The binder covers a surface of glutathione S-transferase 2 isoform X1, from Parasteatoda tepidariorum, where loops and helices present a mix of aromatic, aliphatic and charged side chains. It is a 116-residue nanobody with three binding loops, CDR1 to CDR3, on a supporting framework, and its numbering here is sequential. All structures and binding outcomes below are model predictions, so experiments might show something different.

Target sequence: MPIDLYMHPMSSPCRAVLITAEQLGIKFNKKIVDVLTGEQFTPEYMKINPQHCVPTINDDGFFLWESRAILKYLVNQYAPNSLLYPKNPKIRATVDRLLYFDIDVLYKAQQEVLYPTISKGETADSEKQEAYKKALEYLEMFLSKTAYVAGNSVTIADYSILASITSTEVC

Starting design: QVQLQESGGGLVQAGGSLRLSCVASGRLDGGYSMVWFRQAPGKERKFVAAIYREIIKYAESVKGRFTISRDNAKNTVHLQMNSLKPEDTAVYYCHSHVYPTRDSYWGKGTQVTVSS

Backbone model:
Amino acid sequence: MPIDLYMHPMSSPCRAVLITAEQLGIKFNKKIVDVLTGEQFTPEYMKINPQHCVPTINDDGFFLWESRAILKYLVNQYAPNSLLYPKNPKIRATVDRLLYFDIDVLYKAQQEVLYPTISKGETADSEKQEAYKKALEYLEMFLSKTAYVAGNSVTIADYSILASITSTEVC
Amino acid sequence: QVQLQESGGGLVQAGGSLRLSCVASGRLDGGYSMVWFRQAPGKERKFVAAIYREIIKYAESVKGRFTISRDNAKNTVHLQMNSLKPEDTAVYYCHSHVYPTRDSYWGKGTQVTVSS
């Protein structure tokens, strides 16, 4: 039975889930959520995800959101030996650290630059622009040491970070 | 902080018209979605219409009868409801949000009652 993926095509976190699933050979039943016009606030969607965000999956009654948690779940559940999320504890901890870097440093800083532009037509202040530049400098430093962010093989950290830096939320 | 206030509800005979307004007390620029929902007695709240920049969307049950519009100068969104039917009877709620994770706001609702 295919996993339901509640998503919007312009969402970068949804893109990370799609890229990872493609590499794992996982097919989704894609259910578009019109997040620009408020579909996520309907009672129907709030029963699925009370935090009203995308991506959300339904795997035979198991509901999960947060793209970075979904990435781990897909590997653990459907391809537990995949090197996209290696089992070695030191390598896995490094992947996890980079997923936290992505959400709390890189993606957060990017959103703080993009949100004033998207919602208000304003340039983000210089402090936010510097935070985003610094986040990109950290990423460059990581990639100067290894071919991929967590080492010499691609992992879910690479797909999550790639999705973040290629954001399509700007219209 | 944005507060939303609906007005324009009331009692109307089937086939009649009403115009709802939603006034925002905070700054709402073109980056906010404005959405109308409605809740009929004993039923769950349902989407009616939305406006986000140039994008307008309607529920199938109201297409051709309802028109949503936005007056940015007054921070106001209107819902023109024509050819009203008894099944349009509901409390109508105004809602505003900014994707992806910005704050969202709900009005208190305005009652629309359509008699046969």
């Amino acid at each position: 039975m295919p996993i339901d993926l509640y998503m919007h095509p312009m969402s970068s976190p949804c893109r990370a889930v799609l890229i990872t699933a493609e590499q794992l050979g996982i097919k989704f039943n894609k259910k578009i959520v019109d997040v620009l016009t408020g579909e996520q606030f309907t009672p129907e969607y709030m029963k699925i995800n009370p935090q009203h965000c995308v991506p959300t999956i339904n795997d035979d009654g198991f509901f999960l959101w947060e793209s970075r948690a979904i990435l781990k779940y897909l590997v653990n559940q459907y391809a537990p030996n995949s090197l996209l999320y290696p089992k070695n504890p030191k390598i896995r901890a490094t992947v996890d650290r980079l997923l936290y870097f992505d959400i709390d440093v890189l993606y957060k800083a990017q959103q703080e630059v993009l949100y004033p532009t998207i919602s208000k037509g304003e340039t983000a202040d210089s402090e936010k622009q510097e935070a985003y530049k610094k986040a990109l400098e950290y990423l460059e430093m990581f990639l100067s040491k290894t071919a991929y962010v967590a080492g010499n093989s691609v992992t879910i950290a690479d797909y999550s970070i790639l999705a973040s830096i290629t954001s399509t939320e700007v219209c | 902080q944005v507060q939303l206030q609906e007005s324009g509800g009331g009692l109307v005979q089937a086939g009649g018209s009403l115009r709802l307004s939603c006034v925002a007390s905070g700054r709402l620029d073109g980056g906010y979605s404005m959405v109308w929902f409605r809740q009929a007695p004993g039923k769950e709240r349902k989407f009616v219409a939305a406006i986000y920049r140039e994008i307008i969307k309607y529920a199938e049950s109201v297409k051709g009868r309802f028109t949503i519009s936005r007056d940015n100068a007054k921070n106001t969104v209107h819902l023109q409801m024509n050819s009203l039917k008894p099944e349009d009877t509901a409390v109508y709620y105004c809602h505003s949000h900014v994707y992806p994770t910005r704050d969202s706001y709900w009005g208190k609702g305005t009652q629309v009652t359509v008699s046969s």

Each trial alters the running best, initially the starting design. Substitutions carry forward only where stated.

## Trial 1

What is the expected binding outcome of H95A+R102L?

Result: Probably greatly diminished binding. In CDR3, H95 lies against target F41, while R102 has no stable partner. The variant cannot be placed reliably on the target. Alanine may leave a gap beside F41, but neither substitution is tested alone.

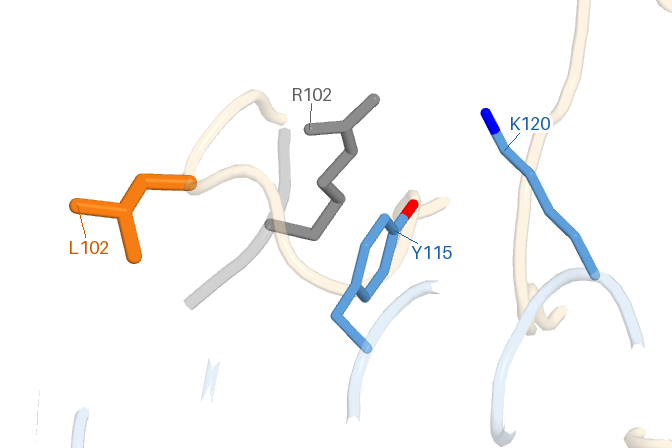
R102L is overlaid on the earlier pose near target Y115 and K120, with the old side chain gray, the new one orange and target residues blue. The close-ups each come from a single predicted structure, whose polar contacts are dashed; the discussion ignores those that don't recur across predictions.

## Trial 2

Is A50Q+R53I+V98I+R102S a neutral change as far as binding goes?

Result: No, it is predicted to be highly detrimental. In CDR2, A50 sits against target T37 and R53 grazes target C171, whereas V98 and R102 in CDR3 make no lasting contact. Glutamine may be too bulky beside T37, though the variant yields no dependable pose in which to check this.

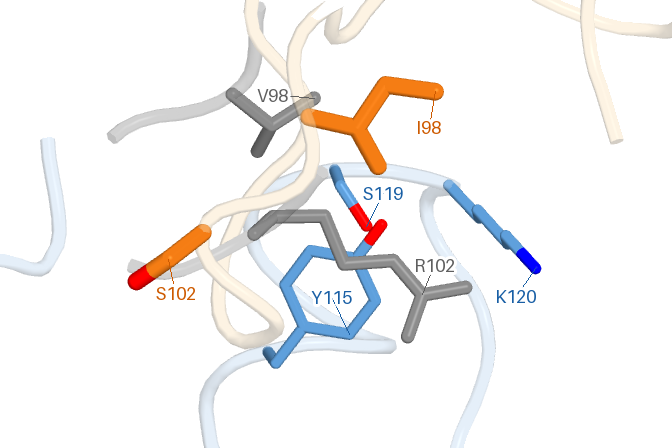
R102S and V98I are overlaid on the earlier pose near target Y115, S119 and K120.

## Trial 3

Does Y52N+P100L weaken or strengthen the binder's grip?

Result: It greatly weakens the predicted grip. Y52 in CDR2 rests on target L36, and P100 in CDR3 just reaches target Q111. Afterwards, the binder's placement is uncertain. Small, polar asparagine may cover leucine poorly, or losing proline may loosen the loop.

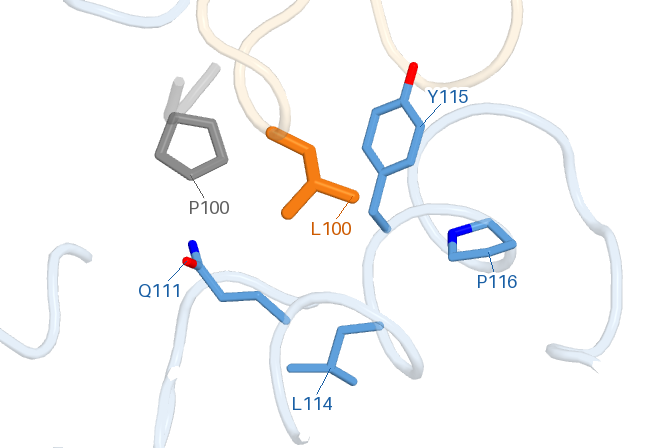
P100L is overlaid on the earlier pose near target Q111, L114, Y115 and P116.

## Trial 4

What is the expected outcome of R27K+D29I+S33F+V35F, all in CDR1?

Result: Probably much poorer binding. Binder R27 and D29 have no consistent partners, S33 skims target L36, and binder V35 skims target T37 and G38. No reliable pose emerges, perhaps because there is little room for phenylalanine rings so close to that target loop.

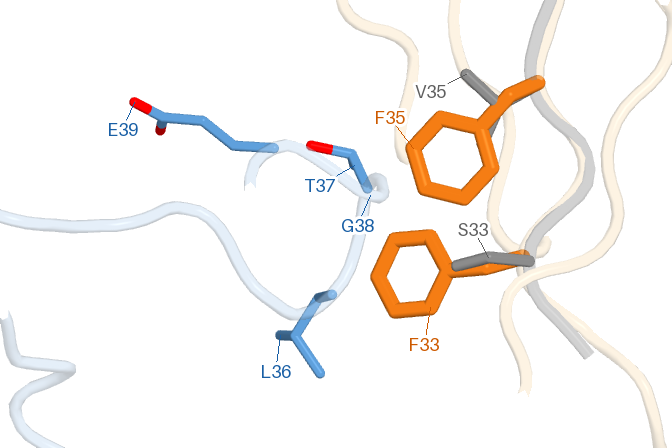
S33F and V35F are overlaid on the earlier pose near target L36, T37, G38 and E39.

## Trial 5

Is Y99S neutral for binding?

Result: No, it is predicted to be very harmful. Y99 in CDR3 hydrogen-bonds to target S11 and nestles against target V35, L36 and V54. The variant has no trustworthy pose. Serine keeps a hydroxyl but presumably lacks the reach and bulk to cover this hydrophobic patch.

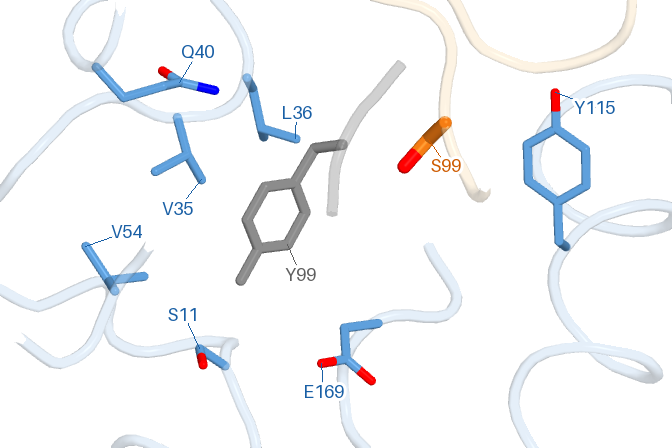
Y99S is overlaid on the earlier pose near target S11, V35, L36 and V54.

## Trial 6

Does S104Y weaken or strengthen the grip?

Result: It greatly strengthens the predicted grip and joins the running best. S104 in CDR3 touches target F41, whereas tyrosine reaches both F41 and target H52, plausibly because its broad ring suits these flat side chains.

Elsewhere, binder V98 meets target S119, binder D103 hydrogen-bonds to target Y115, and framework W106 settles against F41. The design improves even though binder Y99 loses its bond to target S11 and its contact with target L36.

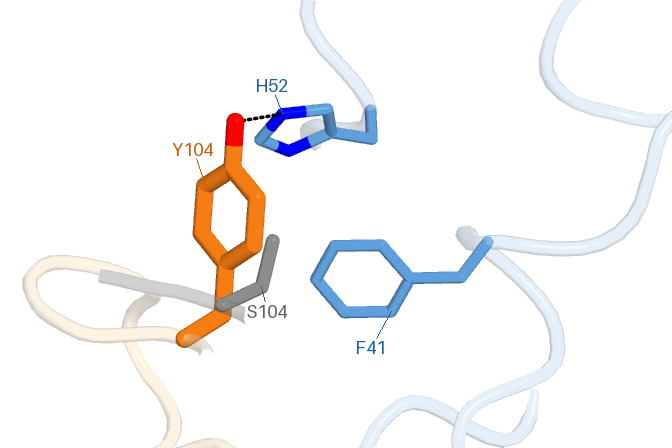
S104Y is shown with target F41 and H52.

## Trial 7

What binding outcome is expected from G31L+H95L+V98N+P100W?

Result: Probably improved binding, and all four substitutions carry forward. G31 in CDR1 and P100 in CDR3 only brush the target. Their replacements add hydrophobic surface, L31 against target Y115, I118 and S119, and W100 against target M10, Y115, I118 and C171. L95 keeps the contact with target F41, and N98 trades valine's packing on Y115 and S119 for a hydrogen bond to Y115.

Binder D29 also gains a bond to Y115, while D103 loses its own and H97 loses one to the backbone of target V35. No single substitution can be credited.

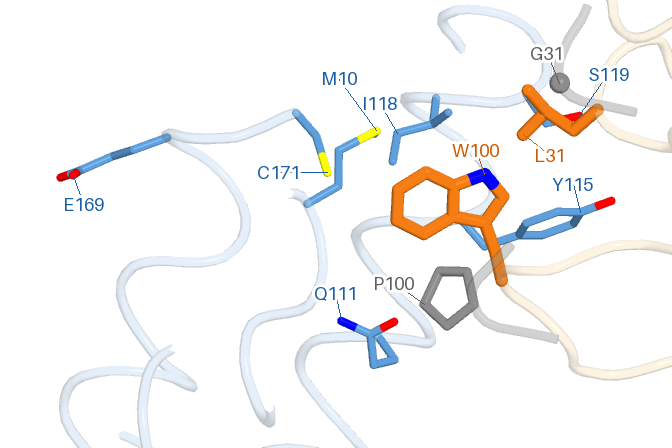
P100W and G31L are shown with target M10, Y115, I118, S119 and C171.

## Trial 8

Is D29Y a neutral change?

Result: No, it is predicted to be detrimental. D29 in CDR1 hydrogen-bonds to target Y115 and S119, but tyrosine leans on target K120 instead. Binder L31 loses its packing on Y115 and N98 its bond there, suggesting that the compact aspartate helps organize this area.

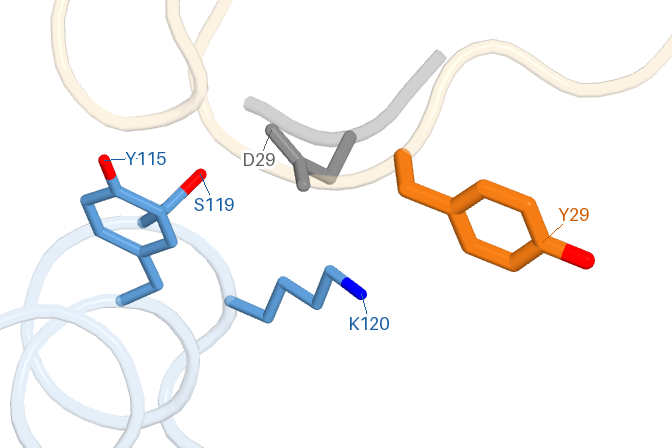
D29Y is shown with target Y115, S119 and K120.

## Trial 9

Does L31G+L95H+H97Y+Y104Q loosen or tighten the binder's hold?

Result: It loosens the modelled hold considerably. The new residues at 95, 97 and 104 all still touch target F41, but 97 loses a hydrogen bond to target Q40 and 104 no longer reaches target H52. G31 gives up leucine's packing, and binder D29 and N98 lose their bonds to target Y115. New bonds to target I118 and S119 apparently cannot compensate.

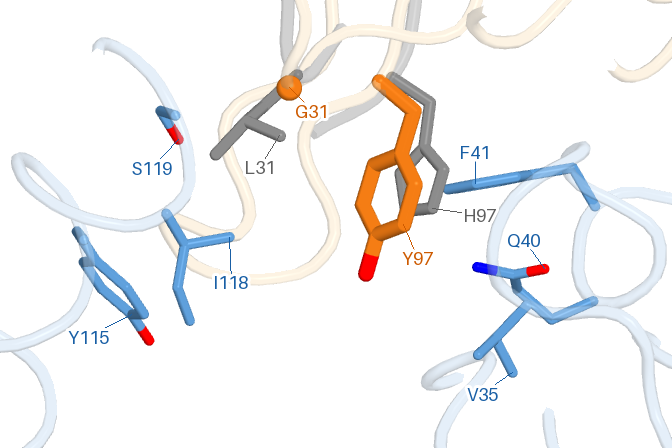
H97Y and L31G are shown with target Q40, F41, Y115, I118 and S119.

## Trial 10

What is the expected outcome of L31G alone?

Result: Probably unchanged binding, and the running best keeps L31. Packing against target Y115, I118 and S119 shrinks to a glancing touch on S119. Meanwhile, binder D29 meets target K120 and binder R53 bonds to the I118 backbone. Either these gains compensate or the leucine contributes little.

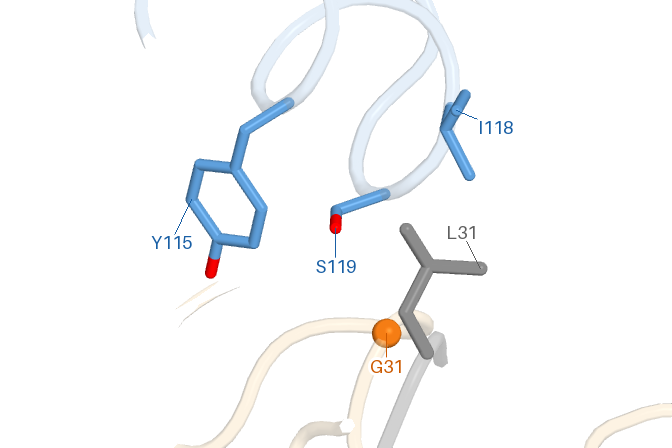
L31G is shown with target Y115, I118 and S119.

## Trial 11

Is the binder substitution V35E neutral?

Result: No, it is predicted to be severely detrimental. This CDR1 valine lightly touches target T37 and G38. Glutamate finds no steady partner, the binder shifts, and its H97 loses the bond to target Q40. An unpaired charge is probably costly in so close a space.

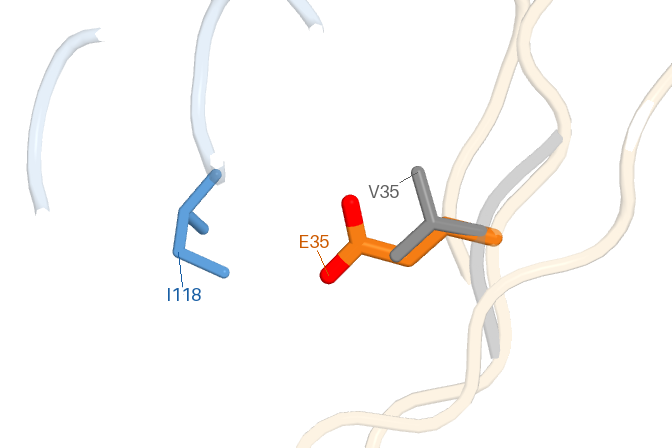
V35E is shown with target I118, the old binder overlaid on the new pose.

## Trial 12

Does L31G+L95H+W100F+Y104N weaken or strengthen the grip?

Result: It weakens the computed grip. F100 keeps target Y115 and I118, adding target L36 and a bond from its own backbone to Y115, but loses target M10 and C171. H95 and N104 still touch target F41, though N104 misses target H52. G31 sheds leucine's packing, and binder D29 and N98 lose their bonds to Y115, while H97 gains contacts with target V35 and T37. The cost cannot be assigned to one substitution.

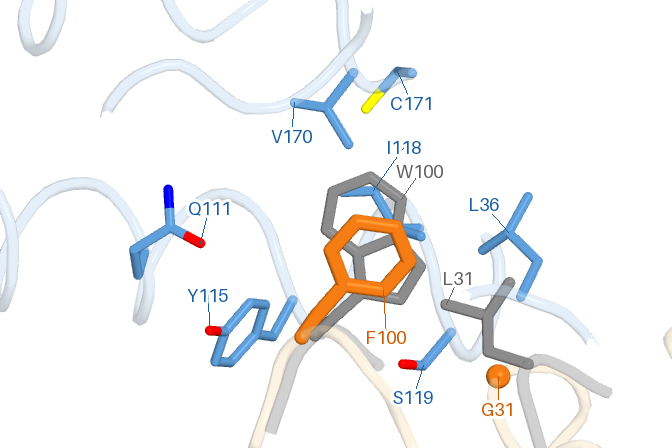
W100F and L31G are shown with target L36, Y115, I118, S119 and C171.

## Trial 13

What is the expected binding outcome of Y99R?

Result: Probably diminished binding. Tyrosine covers target V35 and L36. Arginine keeps the first, loses the second and forms a salt bridge with target E169. This patch seems to prefer an aromatic ring even when a charge pair is available.

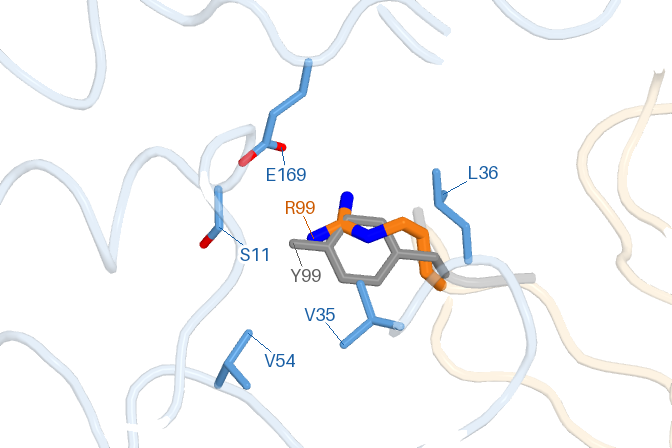
Y99R is shown with target V35, L36 and E169.

## Trial 14

Is Y104N neutral on its own?

Result: No, it is predicted to be highly detrimental. Asparagine stays against target F41 but loses target H52, supporting the idea that a ring spanning both matters. The combination in trial 12 includes Y104N yet suffers less, so these effects do not appear simply to add up.

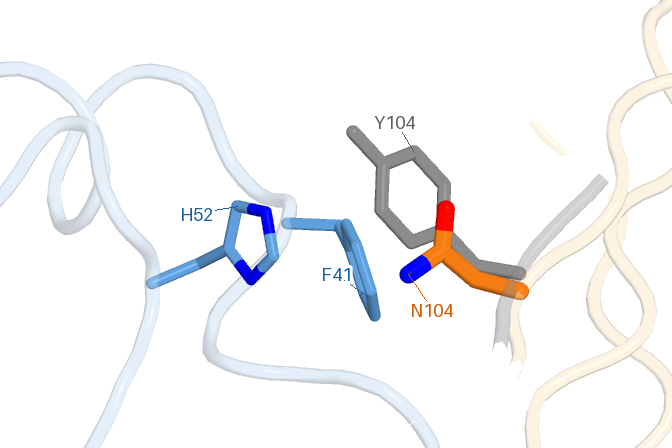
Y104N is shown with target F41 and H52.

## Trial 15

Does G30S+Y52H loosen or tighten the hold?

Result: It tightens the predicted hold, and both substitutions enter the running best. S30 in CDR1 grazes target S119, where glycine has no stable contact. Binder H52 rests on target L36, as tyrosine does. Neighboring R53 gains hydrogen bonds to the backbone of target I118 and S119, and binder H97 exchanges its bond to target Q40 for packing on target G38. The benefit may therefore come indirectly, through loop positioning by either substitution.

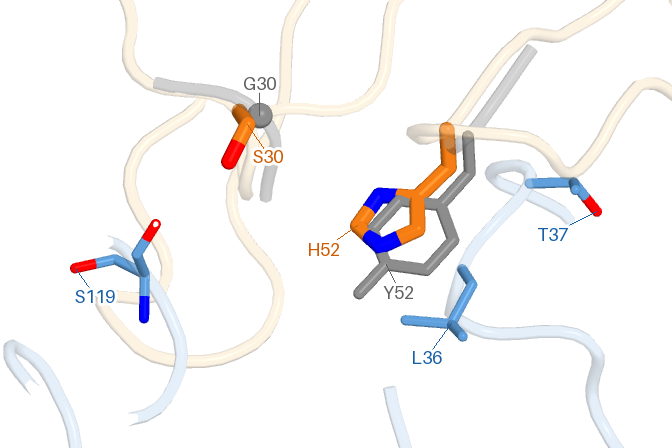
Y52H and G30S are shown with target L36, T37 and S119.

## Trial 16

What outcome is expected from D29E+Y99V?

Result: Probably far weaker binding. E29 keeps the bond to target Y115 and adds a salt bridge with target K120. V99 retains target V35 but swaps target M10 for L36. Binder W100 loses L36, and binder R53 its bond to target S119. Removing the ring is a plausible cause, given Y99S and Y99R, but D29E may share responsibility.

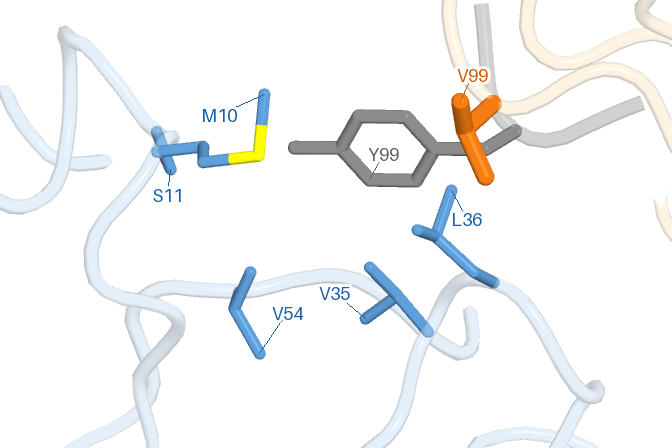
Y99V is shown with target M10, V35, L36 and V54.

## Trial 17

Is K57Q neutral as far as binding goes?

Result: No, it is expected to be detrimental. K57 in CDR2 forms a salt bridge with target D34 and lies along target T37. Uncharged glutamine keeps only the T37 contact, which suggests that the charge pair is useful.

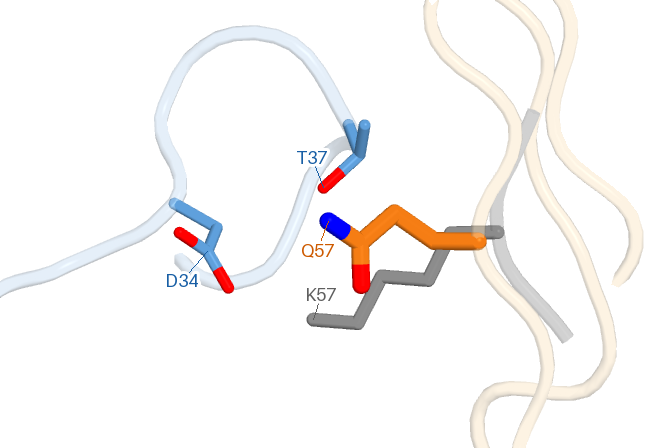
K57Q is shown with target D34 and T37.

## Trial 18

Does R102K weaken or strengthen the grip?

Result: Neither, the predicted grip is essentially unchanged, and R102 stays. This CDR3 arginine only brushes target C53 and E66, and lysine makes no lasting contact, so there seems little to lose in a swap that preserves charge.

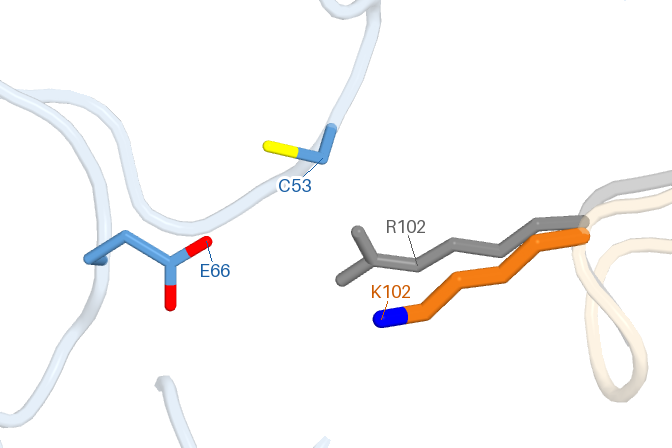
R102K is shown with target C53 and E66.

## What the predictions favor

The best design carries G30S+G31L+Y52H+H95L+V98N+P100W+S104Y. It has a confidently modelled interface and is predicted to bind far better than the start.

Final design: QVQLQESGGGLVQAGGSLRLSCVASGRLDSLYSMVWFRQAPGKERKFVAAIHREIIKYAESVKGRFTISRDNAKNTVHLQMNSLKPEDTAVYYCLSHNYWTRDYYWGKGTQVTVSS

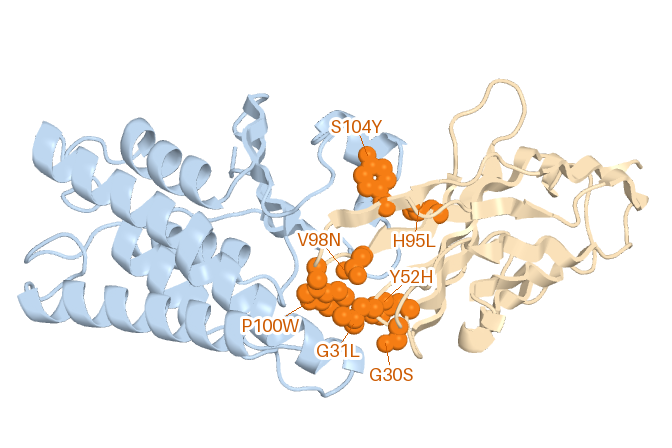
The final complex shows the target in pale blue and the binder in pale orange, with side chains that differ from the start as orange spheres.

The predictions most clearly favor tyrosines at binder positions 104 and 99, the first spanning target F41 and H52, the second covering target M10 and V35. Binder F37, L95, H97 and W106 complete the packing around F41.

Near target Y115 and I118, they favor a short hydrogen-bond acceptor, D29. Polar N98 and bulky W100 also engage this patch, although their benefit is seen only in combination, as is that of S30 and binder H52. Binder R53 bonds to the target backbone here. A positive charge at 57 is favored opposite target D34, while the salt bridge from framework E44 to target K47 remains untested.

Position 31 tolerates glycine, and 102 tolerates lysine. The predictions argue against small or non-aromatic side chains at 99 and 104, tyrosine at 29, removing the charge at 57, and placing an acid at binder position 35.